The surface this binder covers has two parts: one face of a helix, and the neighbouring strands, where acidic side chains lie beside an arginine and a phenylalanine. It belongs to a DUF4440 domain-containing protein from a Candidatus Melainabacteria bacterium. The binder is a 125-residue nanobody, numbered sequentially rather than by an antibody scheme. All structures and effects on binding here are computational judgements from a predicted interface, not measurements.

Target sequence: MDTTTVQYEIQVLEDKLVEAELRPDPNFFQTYLDDNAIMVNEGNAAMMKDKVVAAHQPGAGPKFTRVEMFDMQIIDHGTAAVVVCNGEYEMPGKTHKLKFTRTWVKKPEGWRIVSGTVA

Starting binder: QVQLVETGGGLVQAGGSLRLSCAASGRNSNFYPMAWFRQAPGTEREFVALIMLGRGPAYADSVKGRFVISRDNDKNMAYLQMNSLKSEDTAIYYCGARKRNGYSPNLKASEIDYWGQGTQVTVSS

Co-folded model of the target and the binder:
Amino acid sequence: MDTTTVQYEIQVLEDKLVEAELRPDPNFFQTYLDDNAIMVNEGNAAMMKDKVVAAHQPGAGPKFTRVEMFDMQIIDHGTAAVVVCNGEYEMPGKTHKLKFTRTWVKKPEGWRIVSGTVA
Amino acid sequence: QVQLVETGGGLVQAGGSLRLSCAASGRNSNFYPMAWFRQAPGTEREFVALIMLGRGPAYADSVKGRFVISRDNDKNMAYLQMNSLKSEDTAIYYCGARKRNGYSPNLKASEIDYWGQGTQVTVSS
Repeated sequence: MDTTTVQYEIQVLEDKLVEAELRPDPNFFQTYLDDNAIMVNEGNAAMMKDKVVAAHQPGAGPKFTRVEMFDMQIIDHGTAAVVVCNGEYEMPGKTHKLKFTRTWVKKPEGWRIVSGTVA
Repeated sequence: QVQLVETGGGLVQAGGSLRLSCAASGRNSNFYPMAWFRQAPGTEREFVALIMLGRGPAYADSVKGRFVISRDNDKNMAYLQMNSLKSEDTAIYYCGARKRNGYSPNLKASEIDYWGQGTQVTVSS
């Protein structure tokens, strides 16, 4: 079996996440982050959902001209999935190269991100 | 390694329609954005259309409203329905796949990682 239903569902959501990082779209994060989600950037304090949503309000941070994800692996654990990928975020004069993990859990209301790291 | 095979090219009269198909195979090809490009003699490959799993399609201005890109994920196929064809649409059409997920309104051929062999479309008056 080359691709599972979970892998397709998560790839659809990950494509929407890329769009939400670019526009930006705080509503994506308001919907798809679990209320208890925790995001860790190495060397910094963990961010909870409210801070992540706020950081994606228009005007809250830098305006990216390009956001791309690549080398993505989606590991199917049934009611959970782990994503590992590389990302590139471009703004005028600078490109950020980042590595992500994200853990999705299937809740009654649908898939939700419960944890992630940025390095 | 991703492999792409185009079919459906041919000769068609101006005003007519043609549907191109692209069969994709290989590891992770199901997840990659797929695109159509075309090349007329003496020109560079130009962007035609792009489709991703989780985002609506994008089109070059010259084909908007006439061409429709679609995807069958179960069969790992991409399609380009070409309507209201013009002599200017005469070209070799290439299917491409991109290992990066993201959107650029001016996708360039250099951003495509895998190419098919191409299929000729000729629009006669």

At the start, the binder's CDR1 and CDR2 loops lie along the target helix, from Gln7 to Glu19, while CDR3 reaches the target strands around Glu68. Each mutant makes one or more swaps in the binder, starting from the best design so far.

## Mutant 1: positions 53 and 103

Leu53 and Tyr103 both go to Phe. Leu53, in CDR2, rests against target Tyr8 and Gln11 and hydrogen-bonds to Asp15 through its backbone; Tyr103, in CDR3, grazes target Val67. Together the swaps shift predicted binding sharply for the worse. Phe53 leaves Tyr8 for Val12 and Asp15, and binder Met52 and Asn101 lose their hold on Asp15. The ring may disturb the fit, though either swap could be responsible.

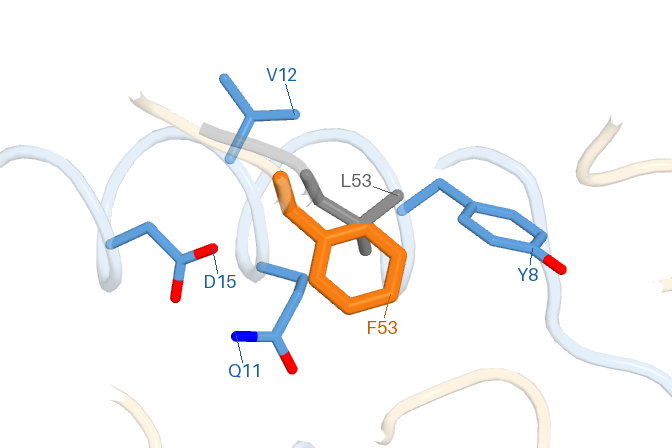
Leu53 to Phe, with the old side chain gray, the new one orange, and target Tyr8, Gln11, Val12 and Asp15 blue. Here and below, any dashes link polar atoms that lie close in one sampled model; the discussion ignores those that don't recur across predictions.

## Mutant 2: position 31

Phe31 goes to Tyr in CDR1, where the ring lies against target Thr3, Gln7, Tyr8 and Gln11. Predicted engagement is reduced. The new hydroxyl can hydrogen-bond to Gln7, but the ring leaves Tyr8, as does a hydrogen bond from binder Asn30. The gain apparently does not cover these losses.

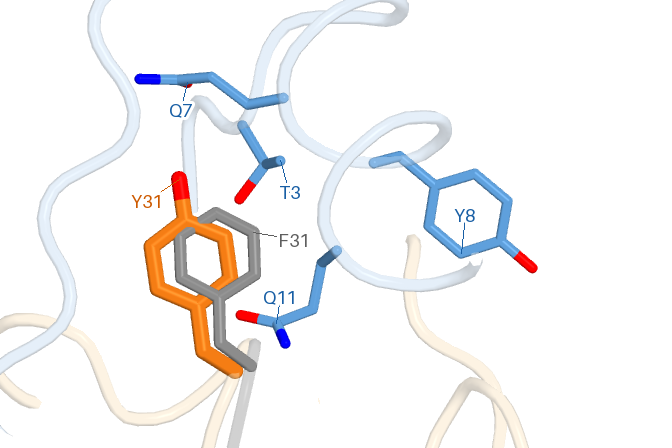
Phe31 to Tyr beside target Thr3, Gln7, Tyr8 and Gln11.

## Mutant 3: positions 30, 100 and 101

Asn30 goes to Gly, Arg100 to Ile and Asn101 to Val. Asn30 hydrogen-bonds to target Thr3 and Tyr8, Arg100 forms salt bridges with target Glu68 and Glu88, and Asn101 bonds to target Asp15 and the Met69 backbone. Expected affinity trails far behind the best design so far, and the binder cannot be placed reliably. Removing so many polar side chains at once is a plausible cause.

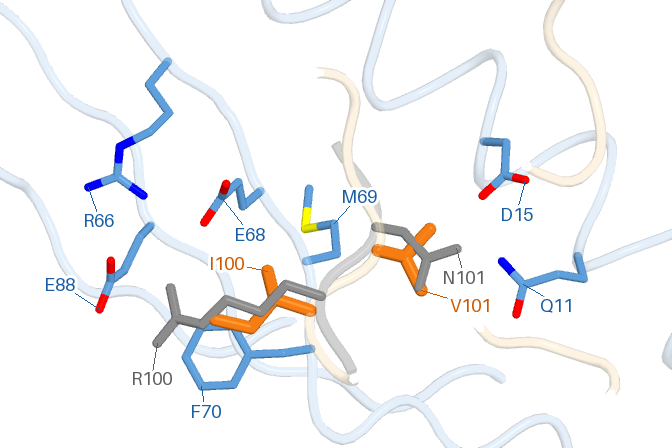
Arg100 to Ile and Asn101 to Val, overlaid on the earlier pose near target Asp15, Glu68, Met69 and Glu88.

## Mutant 4: position 101

Asn101 goes to Phe, replacing the amide that bonds to target Asp15. The model says this strengthens the interface. Phe101 lies against target Gln11 and keeps the backbone hydrogen bond with Met69, which needs no particular side chain. Covering this part of the helix seems worth more than the amide's bond. This mutant becomes the best design so far.

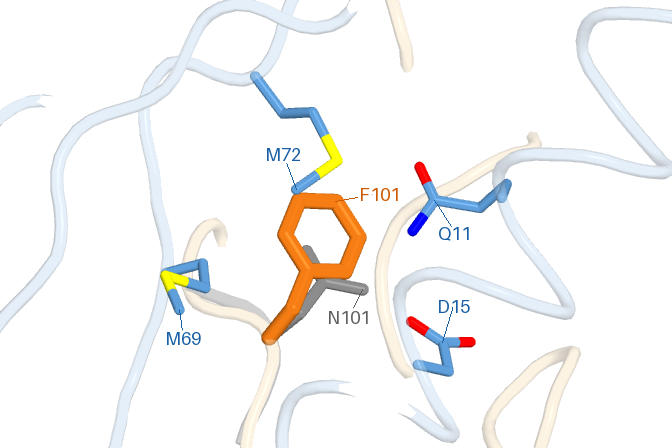
Asn101 to Phe among target Gln11, Asp15, Met69 and Met72.

## Mutant 5: positions 55 and 98

Arg55 goes to Gly and Arg98 to Lys. The arginines form salt bridges with target Glu19 and Glu68, respectively. The pair is predicted to enhance affinity. Lys98 keeps its bridge, while Gly55 only brushes the helix. Elsewhere, binder Leu53 gains contact with target Val12, Tyr103 with Glu19, and Ser104 with Arg66. Losing a long side chain may let the loops settle closer, but neither swap is tested alone. Both are carried forward.

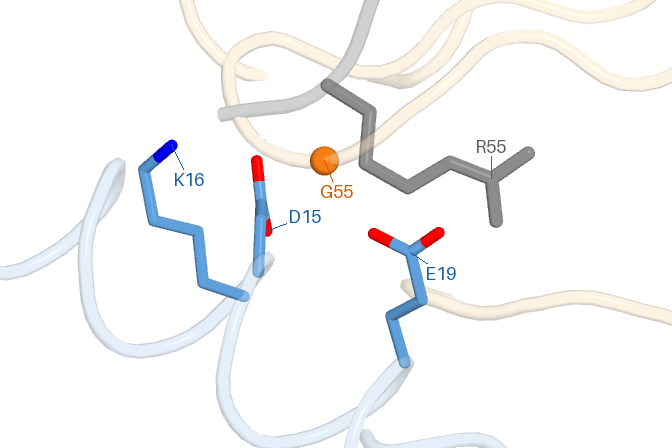
Arg55 to Gly beside target Asp15, Lys16 and Glu19.

## Mutant 6: position 30

Asn30, which by now only skims target Thr3, goes to His. In the prediction, this roughly matches the best design so far. Histidine makes the same glancing contact, suggesting that little depends on this side chain. Asn30 stays.

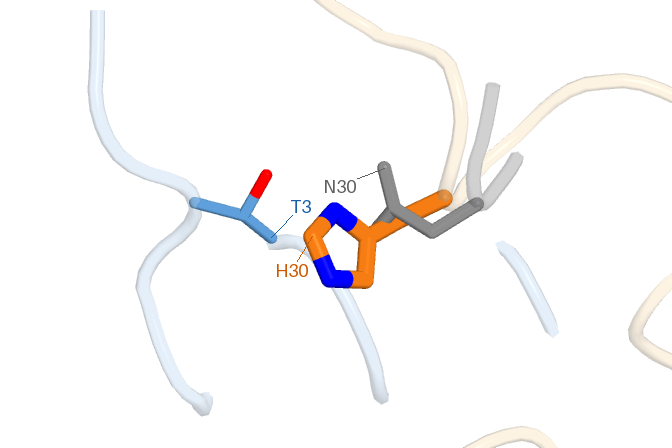
Asn30 to His near target Thr3.

## Mutant 7: positions 101, 102 and 105

Phe101 goes to Thr, and Gly102 and Pro105 both go to Leu. Phe101 lies against target Gln11 and Met69, Gly102 grazes Val18, Val67 and Glu68, and Pro105 rests on Thr65. Predicted binding shifts strongly in the wrong direction. Thr101 hydrogen-bonds to Gln11 and Asp15, Leu102 meets Arg66 and Glu68, and Leu105 moves to Leu22, while binder Asn73 loses its bond to target Tyr8. Glycine and proline both shape loops, so the new contacts may come from a distorted CDR3.

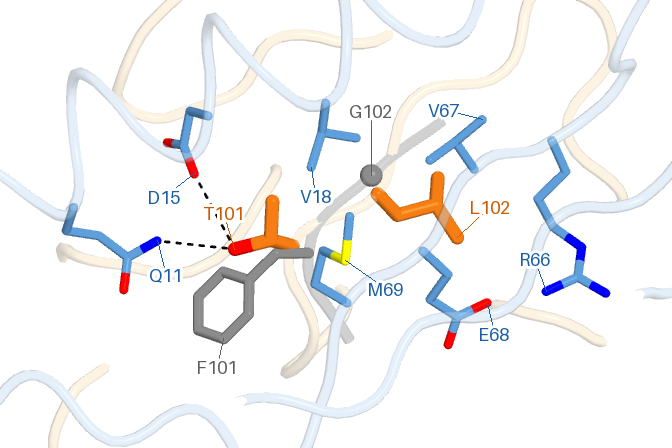
Phe101 to Thr and Gly102 to Leu near target Gln11, Asp15, Arg66 and Glu68.

## Mutant 8: position 104

Ser104, which leans on target Arg66, goes to Asp. Modelled engagement is comparable to that of the best design so far. Asp104 also leans on Arg66, but forms no salt bridge: opposite charges need suitable geometry as well as proximity. Ser104 stays.

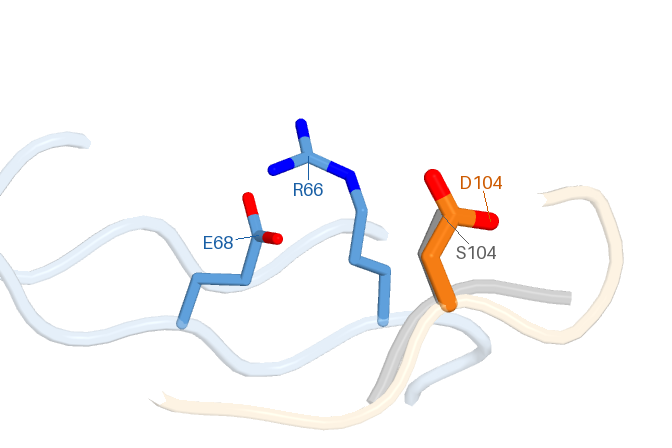
Ser104 to Asp near target Arg66 and Glu68.

## Mutant 9: positions 29 and 31

Ser29 goes to Phe and Phe31 to Tyr. Ser29 has no lasting contact with the target, whereas Phe31 covers Thr3, Gln7, Tyr8 and Gln11. Expected affinity falls behind the best design so far. Phe29 finds no partner, and Tyr31 keeps only Thr3 and Gln11. As in mutant 2, losing contact with Tyr8 may be the cost.

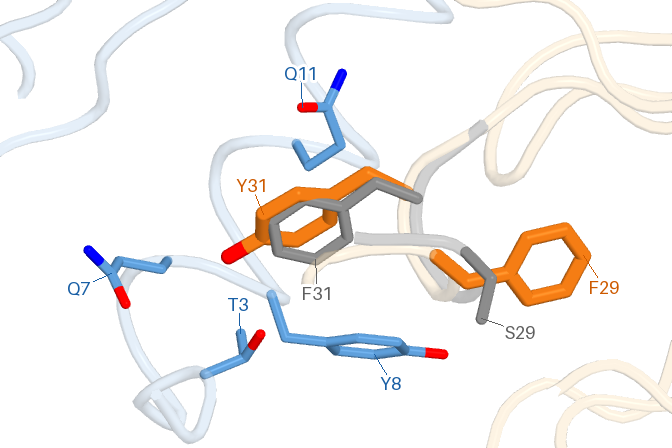
Ser29 to Phe and Phe31 to Tyr, with target Thr3, Gln7, Tyr8 and Gln11.

## Mutant 10: position 53

Leu53 goes to Arg where it nestles among target Tyr8, Gln11 and Val12. The model reports a weaker interface. Arg53 touches the same residues and keeps the backbone bond to Asp15, but gains no salt bridge. Target Tyr8 trades its hydrogen bond with binder Asn73 for one with Asn30. This largely nonpolar patch probably suits a compact hydrocarbon better than an unpaired charge.

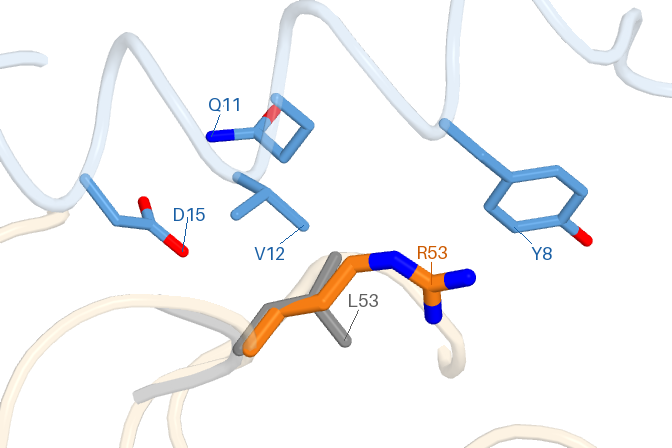
Leu53 to Arg among target Tyr8, Gln11, Val12 and Asp15.

## Mutant 11: position 54

Gly54, whose backbone hydrogen-bonds to target Asp15, goes to Arg. The predicted loss of affinity is large, and no trustworthy binding arrangement emerges. Despite the acid nearby, there may be no room for this side chain, or the turn may need a backbone shape that glycine adopts most easily.

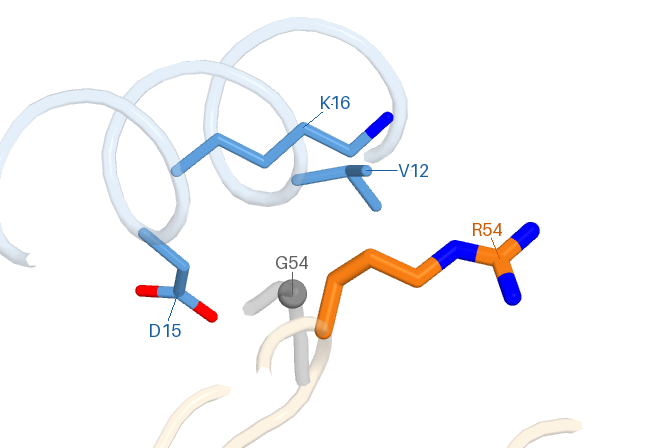
Gly54 to Arg beside target Val12, Asp15 and Lys16.

## Mutant 12: positions 29, 31 and 101

Ser29 goes to Phe, Phe31 to Tyr and Phe101 to Arg. Ser29 is clear of the target, Phe31 covers the start of the helix, and Phe101 touches target Gln11 and Met69. This set is predicted to outperform the best design so far. Phe29 brushes Thr3, and Tyr31 rests on Thr3 and Tyr8. Arg101 keeps the Gln11 contact and the Met69 backbone bond, and adds a salt bridge to Asp15.

Mutant 9 differs only in lacking Arg101, so the arginine earns the credit here. It seems to combine what Phe and Asn offered separately: contact with Gln11 and a partner for Asp15. All three swaps are carried forward.

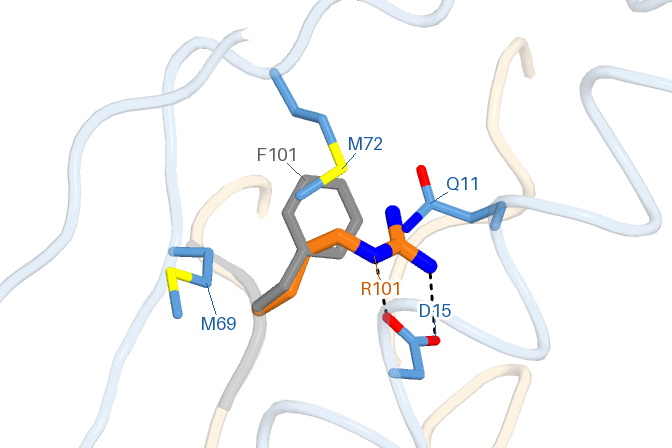
Phe101 to Arg among target Gln11, Asp15, Met69 and Met72.

## Mutant 13: positions 101 and 103

Arg101 goes to Ile and Tyr103 to Gln. Arg101 pairs with target Asp15; Tyr103 now lies against target Glu19 and Leu22, its backbone bonded to that of Val67. Computed binding shifts very unfavorably. Ile101 touches Asp15, Val18 and Met72 but cannot pair with the acid, and Gln103 makes only faint contacts, losing the backbone bond. Both losses probably matter.

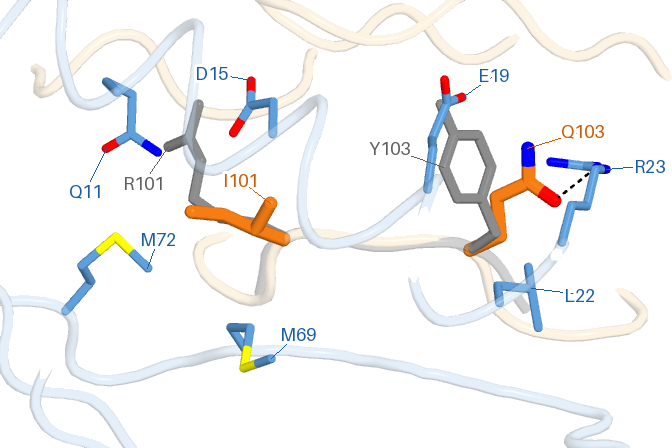
Arg101 to Ile and Tyr103 to Gln near target Gln11, Asp15, Glu19 and Leu22.

## Mutant 14: positions 27, 100 and 111

Arg27 goes to Ile, and Arg100 and Glu111 both go to His. Arg27 grazes target Met1. Arg100 bridges target Glu68 and Glu88 and rests on Phe70, though it is close to the like-charged Arg66; Glu111 is similarly close to Glu68. Predicted engagement is greatly reduced. Ile27 loses touch, His100 hydrogen-bonds to Glu68 and stays on Phe70, and His111 meets Arg66. The repulsions disappear, but so do Arg100's salt bridges, which likely matter more. Binder Tyr31 and Asn73 also let go of target Tyr8.

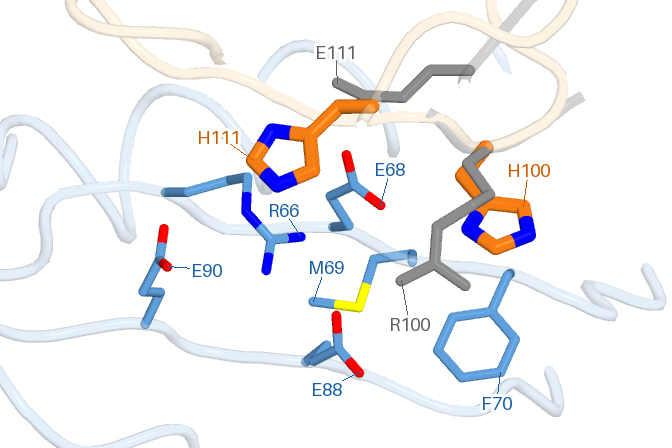
Arg100 to His and Glu111 to His near target Arg66, Glu68, Phe70 and Glu88.

## Mutant 15: position 55

Gly55, in light contact with target Lys16 and Glu19, goes to Ile. Expected affinity drops far below the best design so far. Ile55 presses against Asp15, Lys16 and Glu19, while binder Gly56 and Tyr103 lose their contacts with Glu19 and CDR1's contacts rearrange. A branched, greasy side chain on this charged surface seems to displace better interactions.

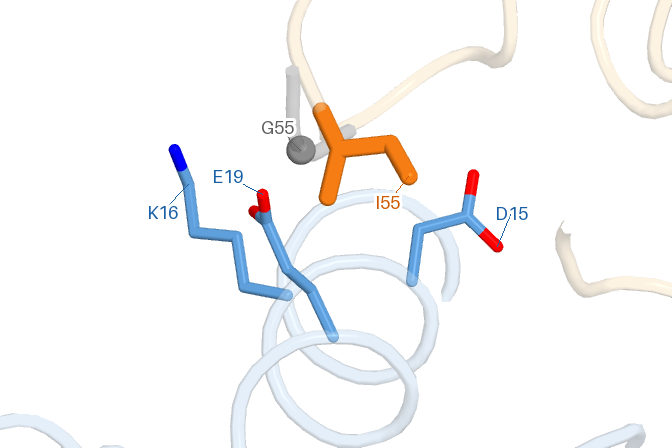
Gly55 to Ile beside target Asp15, Lys16 and Glu19.

## Mutant 16: position 111

Glu111, close to the like-charged target Glu68, goes to Asp. The model leaves the interface about as strong as before. The shorter side chain withdraws from the target, which suggests that the repulsion costs little. Glu111 stays.

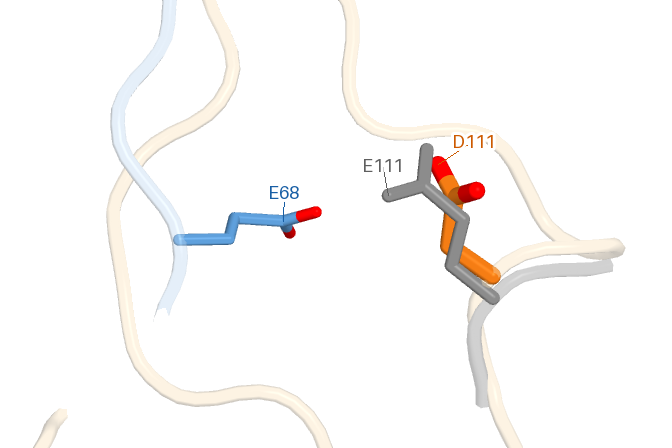
Glu111 to Asp near target Glu68.

## Mutant 17: positions 27, 56 and 102

Arg27 goes to Trp, Gly56 to Tyr and Gly102 to Phe. Arg27 skims target Met1, Gly56 bonds to Glu19 through its backbone, and Gly102 brushes Val18, Val67 and Glu68. The change is predicted to reduce affinity severely, leaving the binder's position uncertain. Rings in place of these close-fitting glycines may crowd the interface, though no swap is isolated.

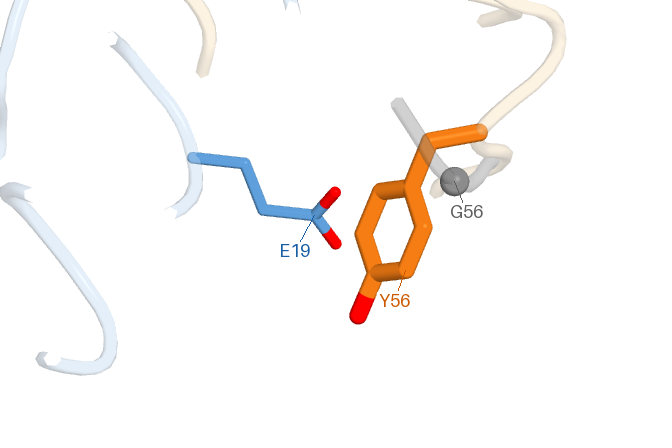
Gly56 to Tyr, overlaid on the earlier pose beside target Glu19.

## Mutant 18: positions 55, 56 and 103

Gly55 goes to Asp, Gly56 to Asn and Tyr103 to Phe. Both glycines sit by target Glu19, which Tyr103 touches along with Leu22 and Val67. The set underperforms the best design so far in the prediction. Asn56 still bonds to Glu19, but Asp55 has no stable partner, Phe103 only grazes Leu22 and Val67, and binder Gly54 loses its bond to target Asp15. Adding an acid beside an acidic helix may contribute, as may removing the tyrosine hydroxyl.

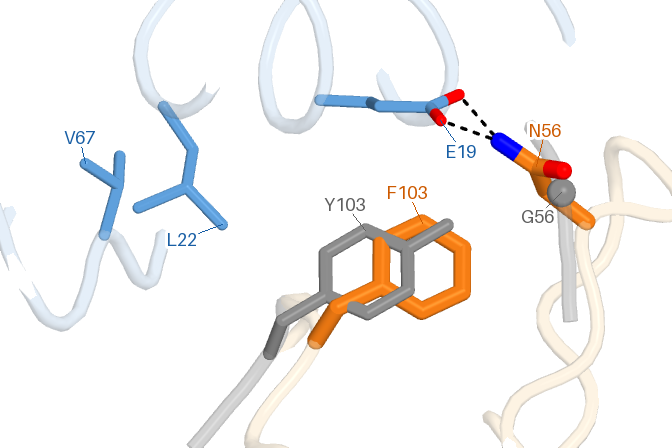
Gly56 to Asn and Tyr103 to Phe near target Glu19, Leu22 and Val67.

## What the target wants

The best design overall is mutant 12, with a confidently modelled interface and predicted binding far better than at the start. It carries Ser29 to Phe, Phe31 to Tyr, Arg55 to Gly, Arg98 to Lys and Asn101 to Arg.

Final binder: QVQLVETGGGLVQAGGSLRLSCAASGRNFNYYPMAWFRQAPGTEREFVALIMLGGGPAYADSVKGRFVISRDNDKNMAYLQMNSLKSEDTAIYYCGAKKRRGYSPNLKASEIDYWGQGTQVTVSS

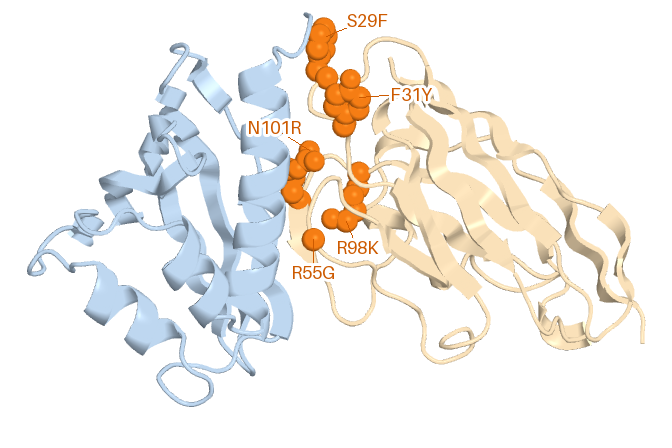
The final complex, target pale blue and binder pale orange, with side chains that differ from the start as orange spheres.

The predictions favor positive CDR3 side chains that reach the target's acids: binder Lys98 for Glu68, Arg100 for Glu68 and Glu88, and Arg101 for Asp15. Backbone bonds from binder positions 101 and 103 to target Met69 and Val67 secure the loop, with Tyr103 lying against Glu19 and Leu22.

Along the helix, they favor Leu at binder position 53, against target Tyr8, Gln11 and Val12, and glycines at 54 to 56, where the backbone reaches Asp15 and Glu19. An aromatic ring at binder position 31 and framework Asn73 attend to target Tyr8. Phe29 and Tyr31 show no predicted benefit of their own, and positions 30, 104 and 111 tolerate the single swaps tried.

The predictions argue against bulk in the CDR2 glycine turn and a charge at position 53. With less certainty, because those swaps come in groups, they also disfavor losing Arg100 or Tyr103, enlarging Gly102, or placing Val, Thr or Ile at 101.